# Nanobody design against a KTSC domain-containing protein

The starting design is a 125-residue nanobody (VHH) that sits with its CDR3 along a strand of its target, a KTSC domain-containing protein from Thermomonosporaceae. All structures and binding changes described here are computed predictions, not experimental observations.

Target sequence: MVLTPISSSHLLAAGYDSTTRTLSVQFKGGEIYQYFEVPGSIYEEMVRAQPHPWSAVNRTLRAGYAYRRLS

Starting nanobody: QVQLVESGGGSVQAGGSLRLSCAASGRTSSIKYMAWFRQAPGKERENVAVIRVKSGGAYYAESVKGRFTISRDNAKNTVYLQMNSLKPEDTAVYYCAARVLGYGDFTNPRQYQYWGQGTQVTVSS

Numbering runs sequentially along each chain, without an antibody scheme, and residues are the binder's unless marked as the target's.

In CDR3, G104 forms backbone hydrogen bonds with target Y65 and Y67, as F106 does with target Y67. Y103 lies over target A63, G64 and Y65 at a helix end, D105 rests on target Y67, and T107 meets target R68. In CDR2, R52 forms a salt bridge with target E37 and Y59 leans on target F36. Y33 in CDR1 touches target A66. Framework Y60 makes a backbone hydrogen bond to target R68, which also lies near the like-charged binder residue K65.

## 1. F106I

Given F106I, predicted binding to the target rises. The phenylalanine contacts target F36, A66 and R68, whereas isoleucine keeps just the packing on F36 and the backbone bond to target Y67. Fewer contacts do not explain a gain, though a compact hydrophobic side chain may fit more easily beside the paired backbones. This variant becomes the current lead.

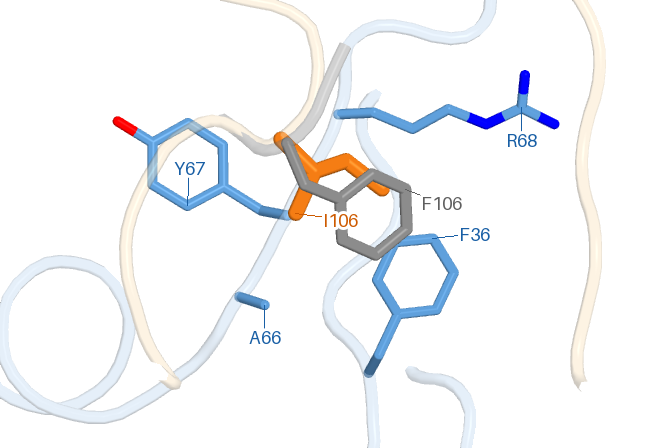
F106I beside target F36, A66, Y67 and R68, with the old side chain gray, the new one orange and target residues blue. Throughout, dashed lines are the polar contacts of just the one model drawn; some don't hold up in repeat predictions, and the text doesn't count them.

## 2. Y103L, G104N, D105E

Y103L, G104N and D105E together count as a heavy loss in predicted binding. The variant has no reliable placement, so its contacts are unknown. In the current lead, G104 bonds to the backbone of target Y65 and Y67, and so close an approach may leave no room for a side chain, although this mutation is not isolated.

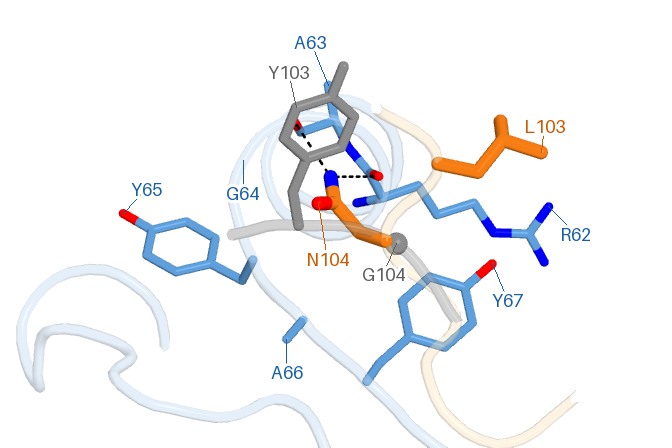
G104N and Y103L with target residues R62 through Y67.

## 3. Y103A, D105E

Modelling Y103A with D105E suggests essentially unchanged binding. Alanine still touches target G64 and Y65 but loses A63, while glutamate rests on target Y67 as aspartate does. The ring at 103 appears dispensable and a longer acid at 105 acceptable, at least together. Neither mutation is kept.

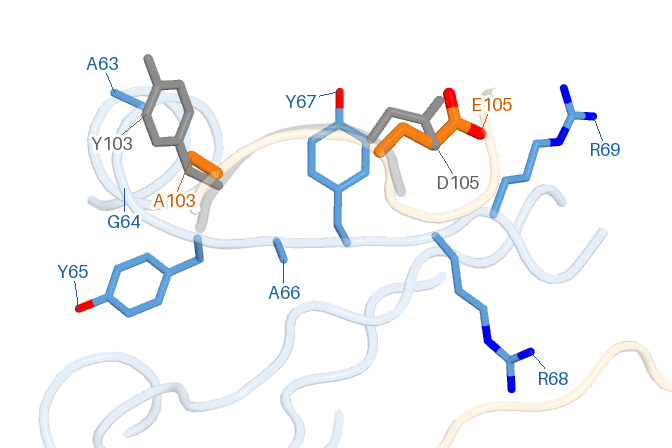
Y103A and D105E with target residues A63 through R69.

## 4. G102I, D105W

G102I with D105W is a probable severe impairment. In the current lead, G102 forms a backbone bond with target A66 and D105 lies against target Y67, but the variant cannot be placed with confidence. Added bulk at either position could distort the loop.

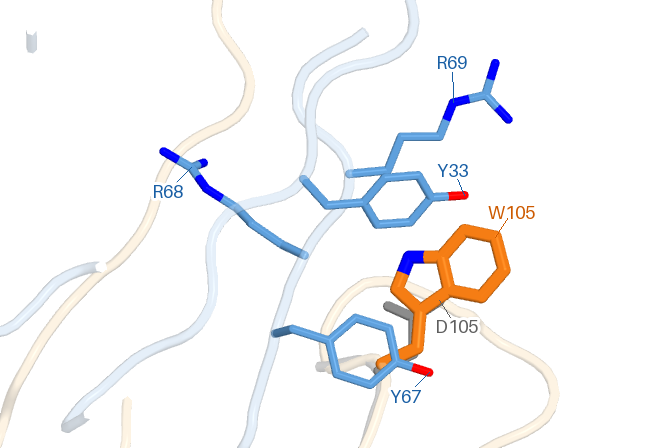
D105W near the target's Y33, Y67, R68 and R69.

## 5. Y33F, Y59R, G102H

Predicted binding with Y33F, Y59R and G102H worsens. F33 still meets target A66 and R59 still meets target F36, but H102 only grazes target A66 and lacks glycine's backbone bond. That loss may contribute, as may the added positive charge at 59; the effects cannot be separated.

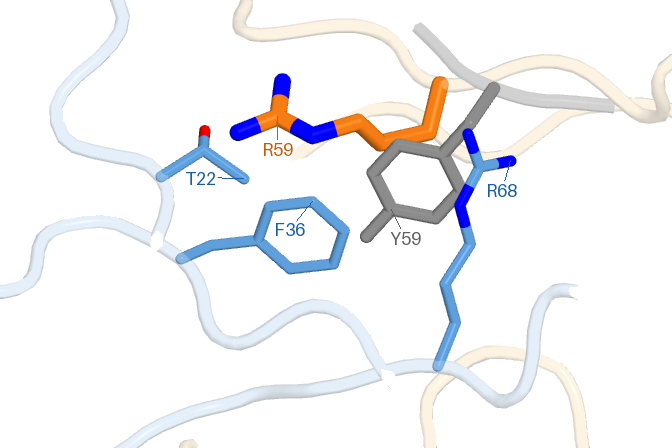
Y59R with target T22, F36 and R68.

## 6. Y59N

Given Y59N, computed binding stays about level. Asparagine lies against target F36 as tyrosine does, which suggests that this contact does not require an aromatic ring. The current lead keeps Y59.

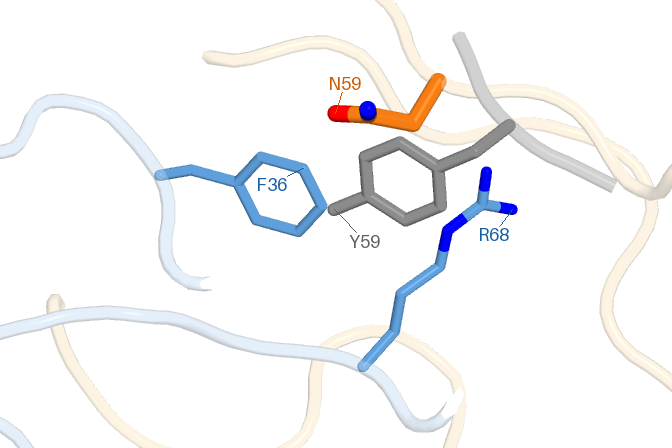
Y59N beside target F36 and R68.

## 7. Y103F, G104S

Y103F with G104S rates as a large setback for predicted binding, and no dependable arrangement of the complex emerges. Y103F removes only a hydroxyl from the ring covering target A63 to Y65. Serine is the likelier culprit, since even a small side chain could crowd the backbone bonds at 104.

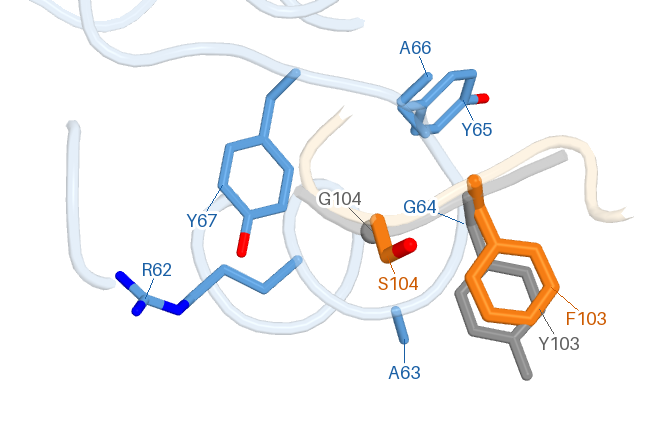
Y103F and G104S with target residues R62 through Y67.

## 8. I106N

Modelling I106N suggests far poorer binding. Isoleucine presses against target F36 and bonds to the backbone of target Y67, whereas the asparagine variant finds no convincing fit. A polar amide is probably a poor partner for the aromatic ring, being costly to remove from water.

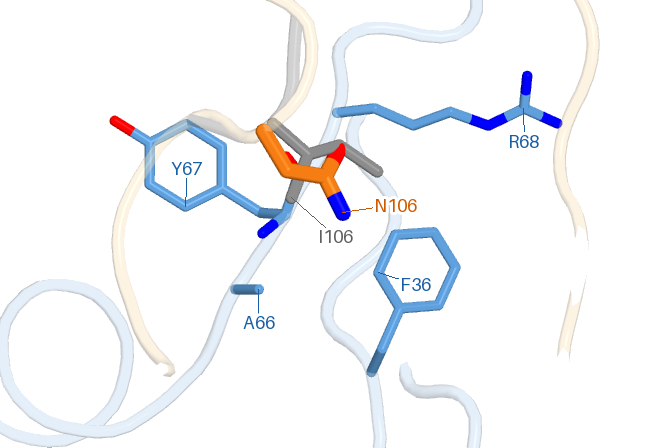
I106N with target F36, A66, Y67 and R68.

## 9. Y59R, G104P, I106P

The expected effect of Y59R, G104P and I106P is a major impairment, and the binder's position becomes uncertain. Proline has no backbone amide hydrogen and restricts the chain's shape, so it plausibly disrupts the pairing of 104 and 106 with target Y65 and Y67. The share due to Y59R is unknown.

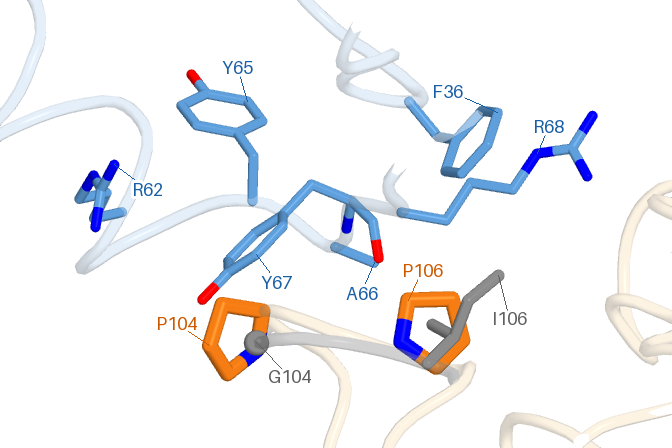
G104P and I106P, laid onto the earlier design's pose, near target F36 and Y65 through R68.

## 10. D105Y

Predicted binding with D105Y worsens sharply. Aspartate rests on target Y67, but tyrosine yields no trustworthy model of the complex. The ring may be too bulky, or the negative charge may matter near target R68. Both readings fit the earlier tolerance of glutamate.

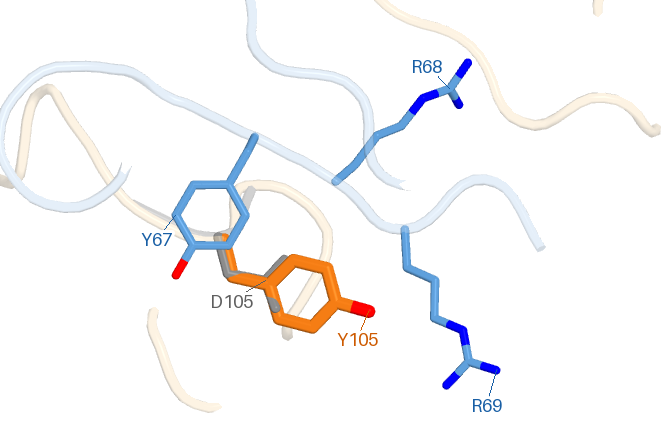
D105Y beside target Y67, R68 and R69.

## 11. G102V, G104V

Given G102V and G104V, modelled binding drops steeply. The glycines bond to the target backbone across Y65, A66 and Y67, while the valine variant has no settled placement. Branched side chains probably hinder the loop's shape or close approach, though either mutation could be responsible.

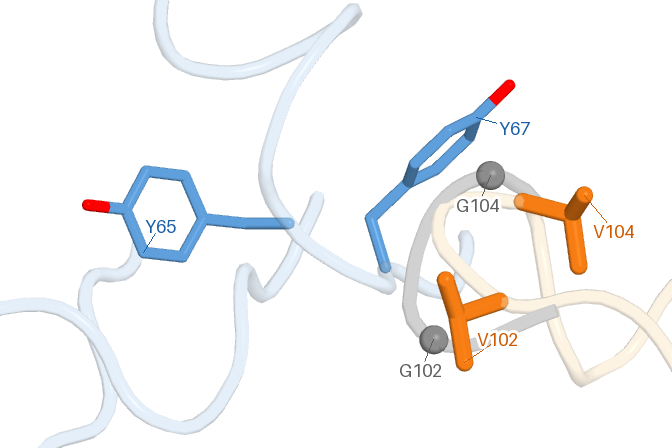
G104V and G102V with target Y65 and Y67.

## 12. I106Y

I106Y counts as a large loss in predicted binding. Isoleucine's contact with target F36 gives way to a complex too uncertain to interpret. Phenylalanine is accommodated here in the starting design, so size alone seems insufficient as a cause. As with asparagine, a polar group may be unwelcome.

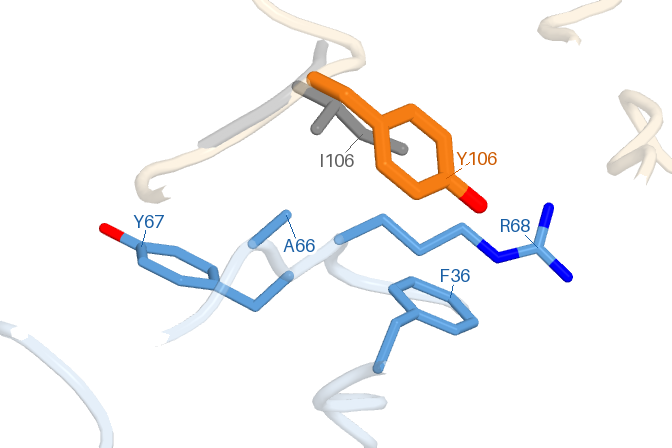
I106Y with target F36, A66, Y67 and R68.

## 13. Y103L, D105I

Calculations on Y103L with D105I suggest much poorer binding. Whether the contacts with target A63 to Y65 and Y67 survive is unclear, as the placement is unreliable. Losing the acid at 105 would echo D105Y, but leucine at 103 may also contribute.

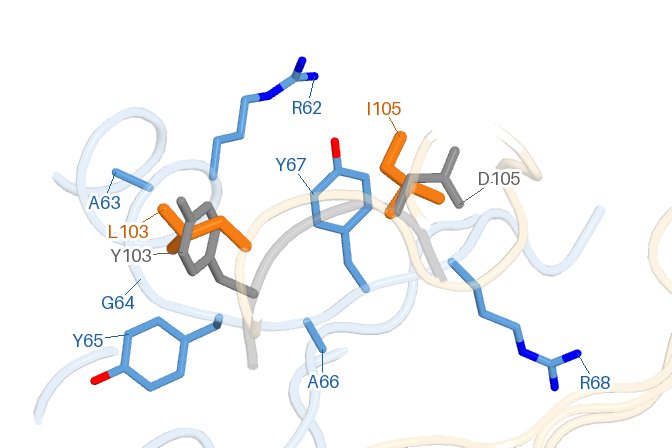
Y103L and D105I, laid onto the earlier design's pose, with target R62 through R68.

## 14. R52L, G57N

R52L with G57N is a predicted improvement. Leucine gives up the salt bridge to target E37 but stays against that residue. Where glycine has no steady contact, N57 touches target T20 and hydrogen-bonds to its backbone. Elsewhere, Y103 loses target A63. The new CDR2 contact may outweigh these losses, though neither mutation is tested alone. Both join F106I in the current lead.

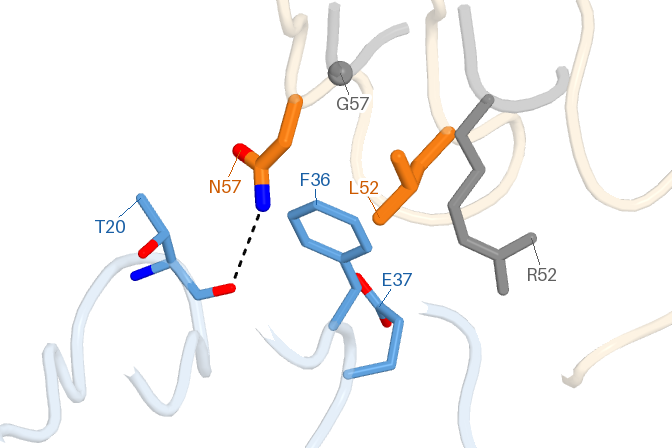
R52L and G57N with target T20, F36 and E37.

## 15. S30G, Y33L, T107D

Predicted binding with S30G, Y33L and T107D improves. D107 keeps threonine's packing against target R68 and adds a salt bridge, while framework N47 gains a hydrogen bond to the same arginine. Position 30 has no steady contact before or after, and L33 lets go of target A66.

Elsewhere, N57 now bonds to target E37, Y103 regains target A63, and G102 loses its backbone bond to target A66. Charge pairing is a plausible source of the gain, but it is not isolated. All three mutations enter the current lead.

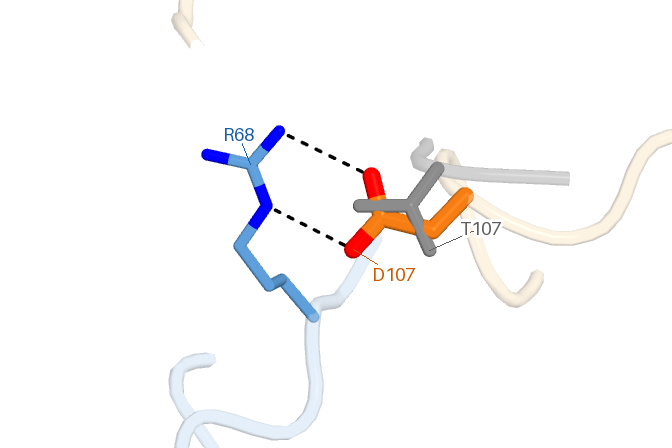
T107D beside target R68.

## 16. N57T, D105H

Given N57T and D105H, expected binding falls a long way. Locally little changes: T57 still bonds to target E37 and H105 still lies on target Y67. However, N47 and D107 both lose hold of target R68, while I106 picks up target A66. Replacing the acid at 105 may shift the loop and undo those arginine contacts, though N57T cannot be excluded.

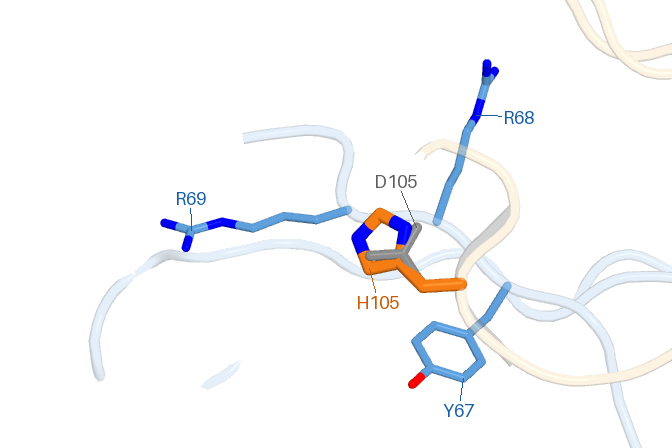
D105H with target Y67, R68 and R69.

## 17. V53I

V53I rates as roughly neutral for predicted binding. Neither side chain at this CDR2 position contacts the target consistently, which probably explains why an extra carbon matters so little. The current lead keeps valine.

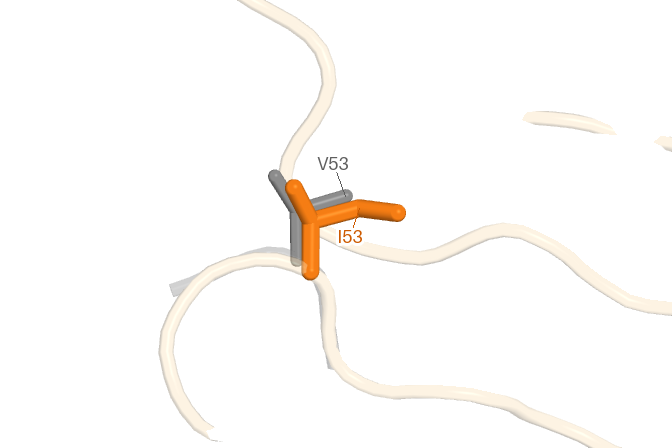
V53I, with no target residue close enough to draw.

## 18. K54A

Modelling K54A suggests about the same binding. Neither lysine nor alanine makes lasting contact with the target, so this positive charge appears to contribute little. The mutation is not carried forward.

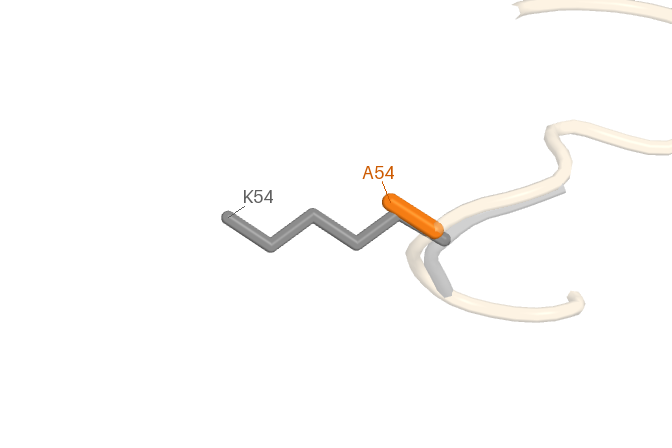
K54A, with no target residue near enough to show.

## 19. S55G, N57D

S55G with N57D is a probable large impairment. In the current lead, S55 and N57 both hydrogen-bond to target E37. Glycine scarcely reaches it, and aspartate sets a negative charge beside its carboxylate. Lost hydrogen bonds and repulsion likely combine, and the return of G102's backbone bond to target A66 does not compensate.

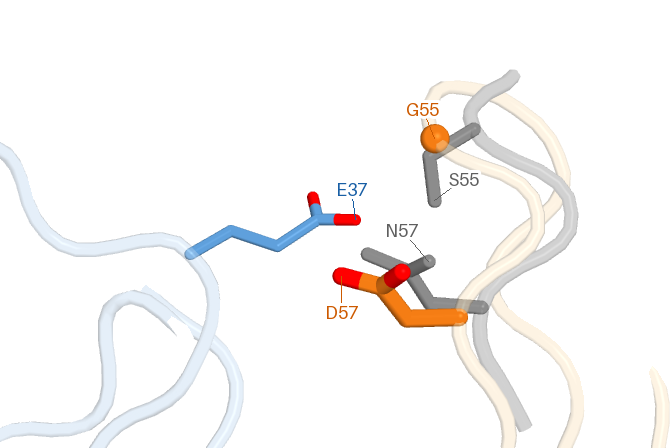
N57D and S55G beside target E37.

## The final design

The best design is variant 15, which carries S30G, Y33L, R52L, G57N, F106I and T107D. It is predicted to bind far better than the starting design, and its interface is modelled with confidence.

Final nanobody: QVQLVESGGGSVQAGGSLRLSCAASGRTSGIKLMAWFRQAPGKERENVAVILVKSGNAYYAESVKGRFTISRDNAKNTVYLQMNSLKPEDTAVYYCAARVLGYGDIDNPRQYQYWGQGTQVTVSS

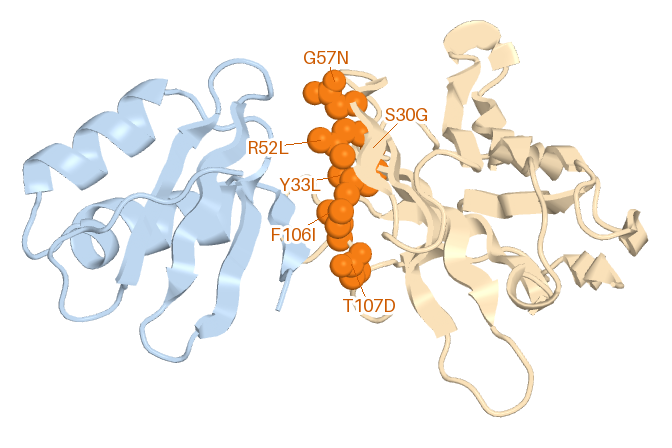
The whole final complex, with the target pale blue, the binder pale orange and side chains that differ from the start as orange spheres.

## What this target wants from a binder

The predictions favor a CDR3 that pairs its backbone with target Y65 and Y67. Glycine appears best at 104: every replacement fares far worse, although always alongside other mutations. Position 106 favors a nonpolar side chain against target F36, with isoleucine ahead of phenylalanine. An acid is favored at 105, and aspartate at 107 joins N47 in holding target R68.

Around target E37, the favored arrangement is leucine at 52 with neutral hydrogen-bond donors at 55 and 57. Positions 53, 54, 59 and 103 tolerate at least some change.

The predictions argue against polar groups at 106, bulky non-acidic residues at 105, proline in the paired segment and a negative charge next to target E37. Larger residues at 102 also look risky, though the evidence for these last three cautions comes only from combined mutations.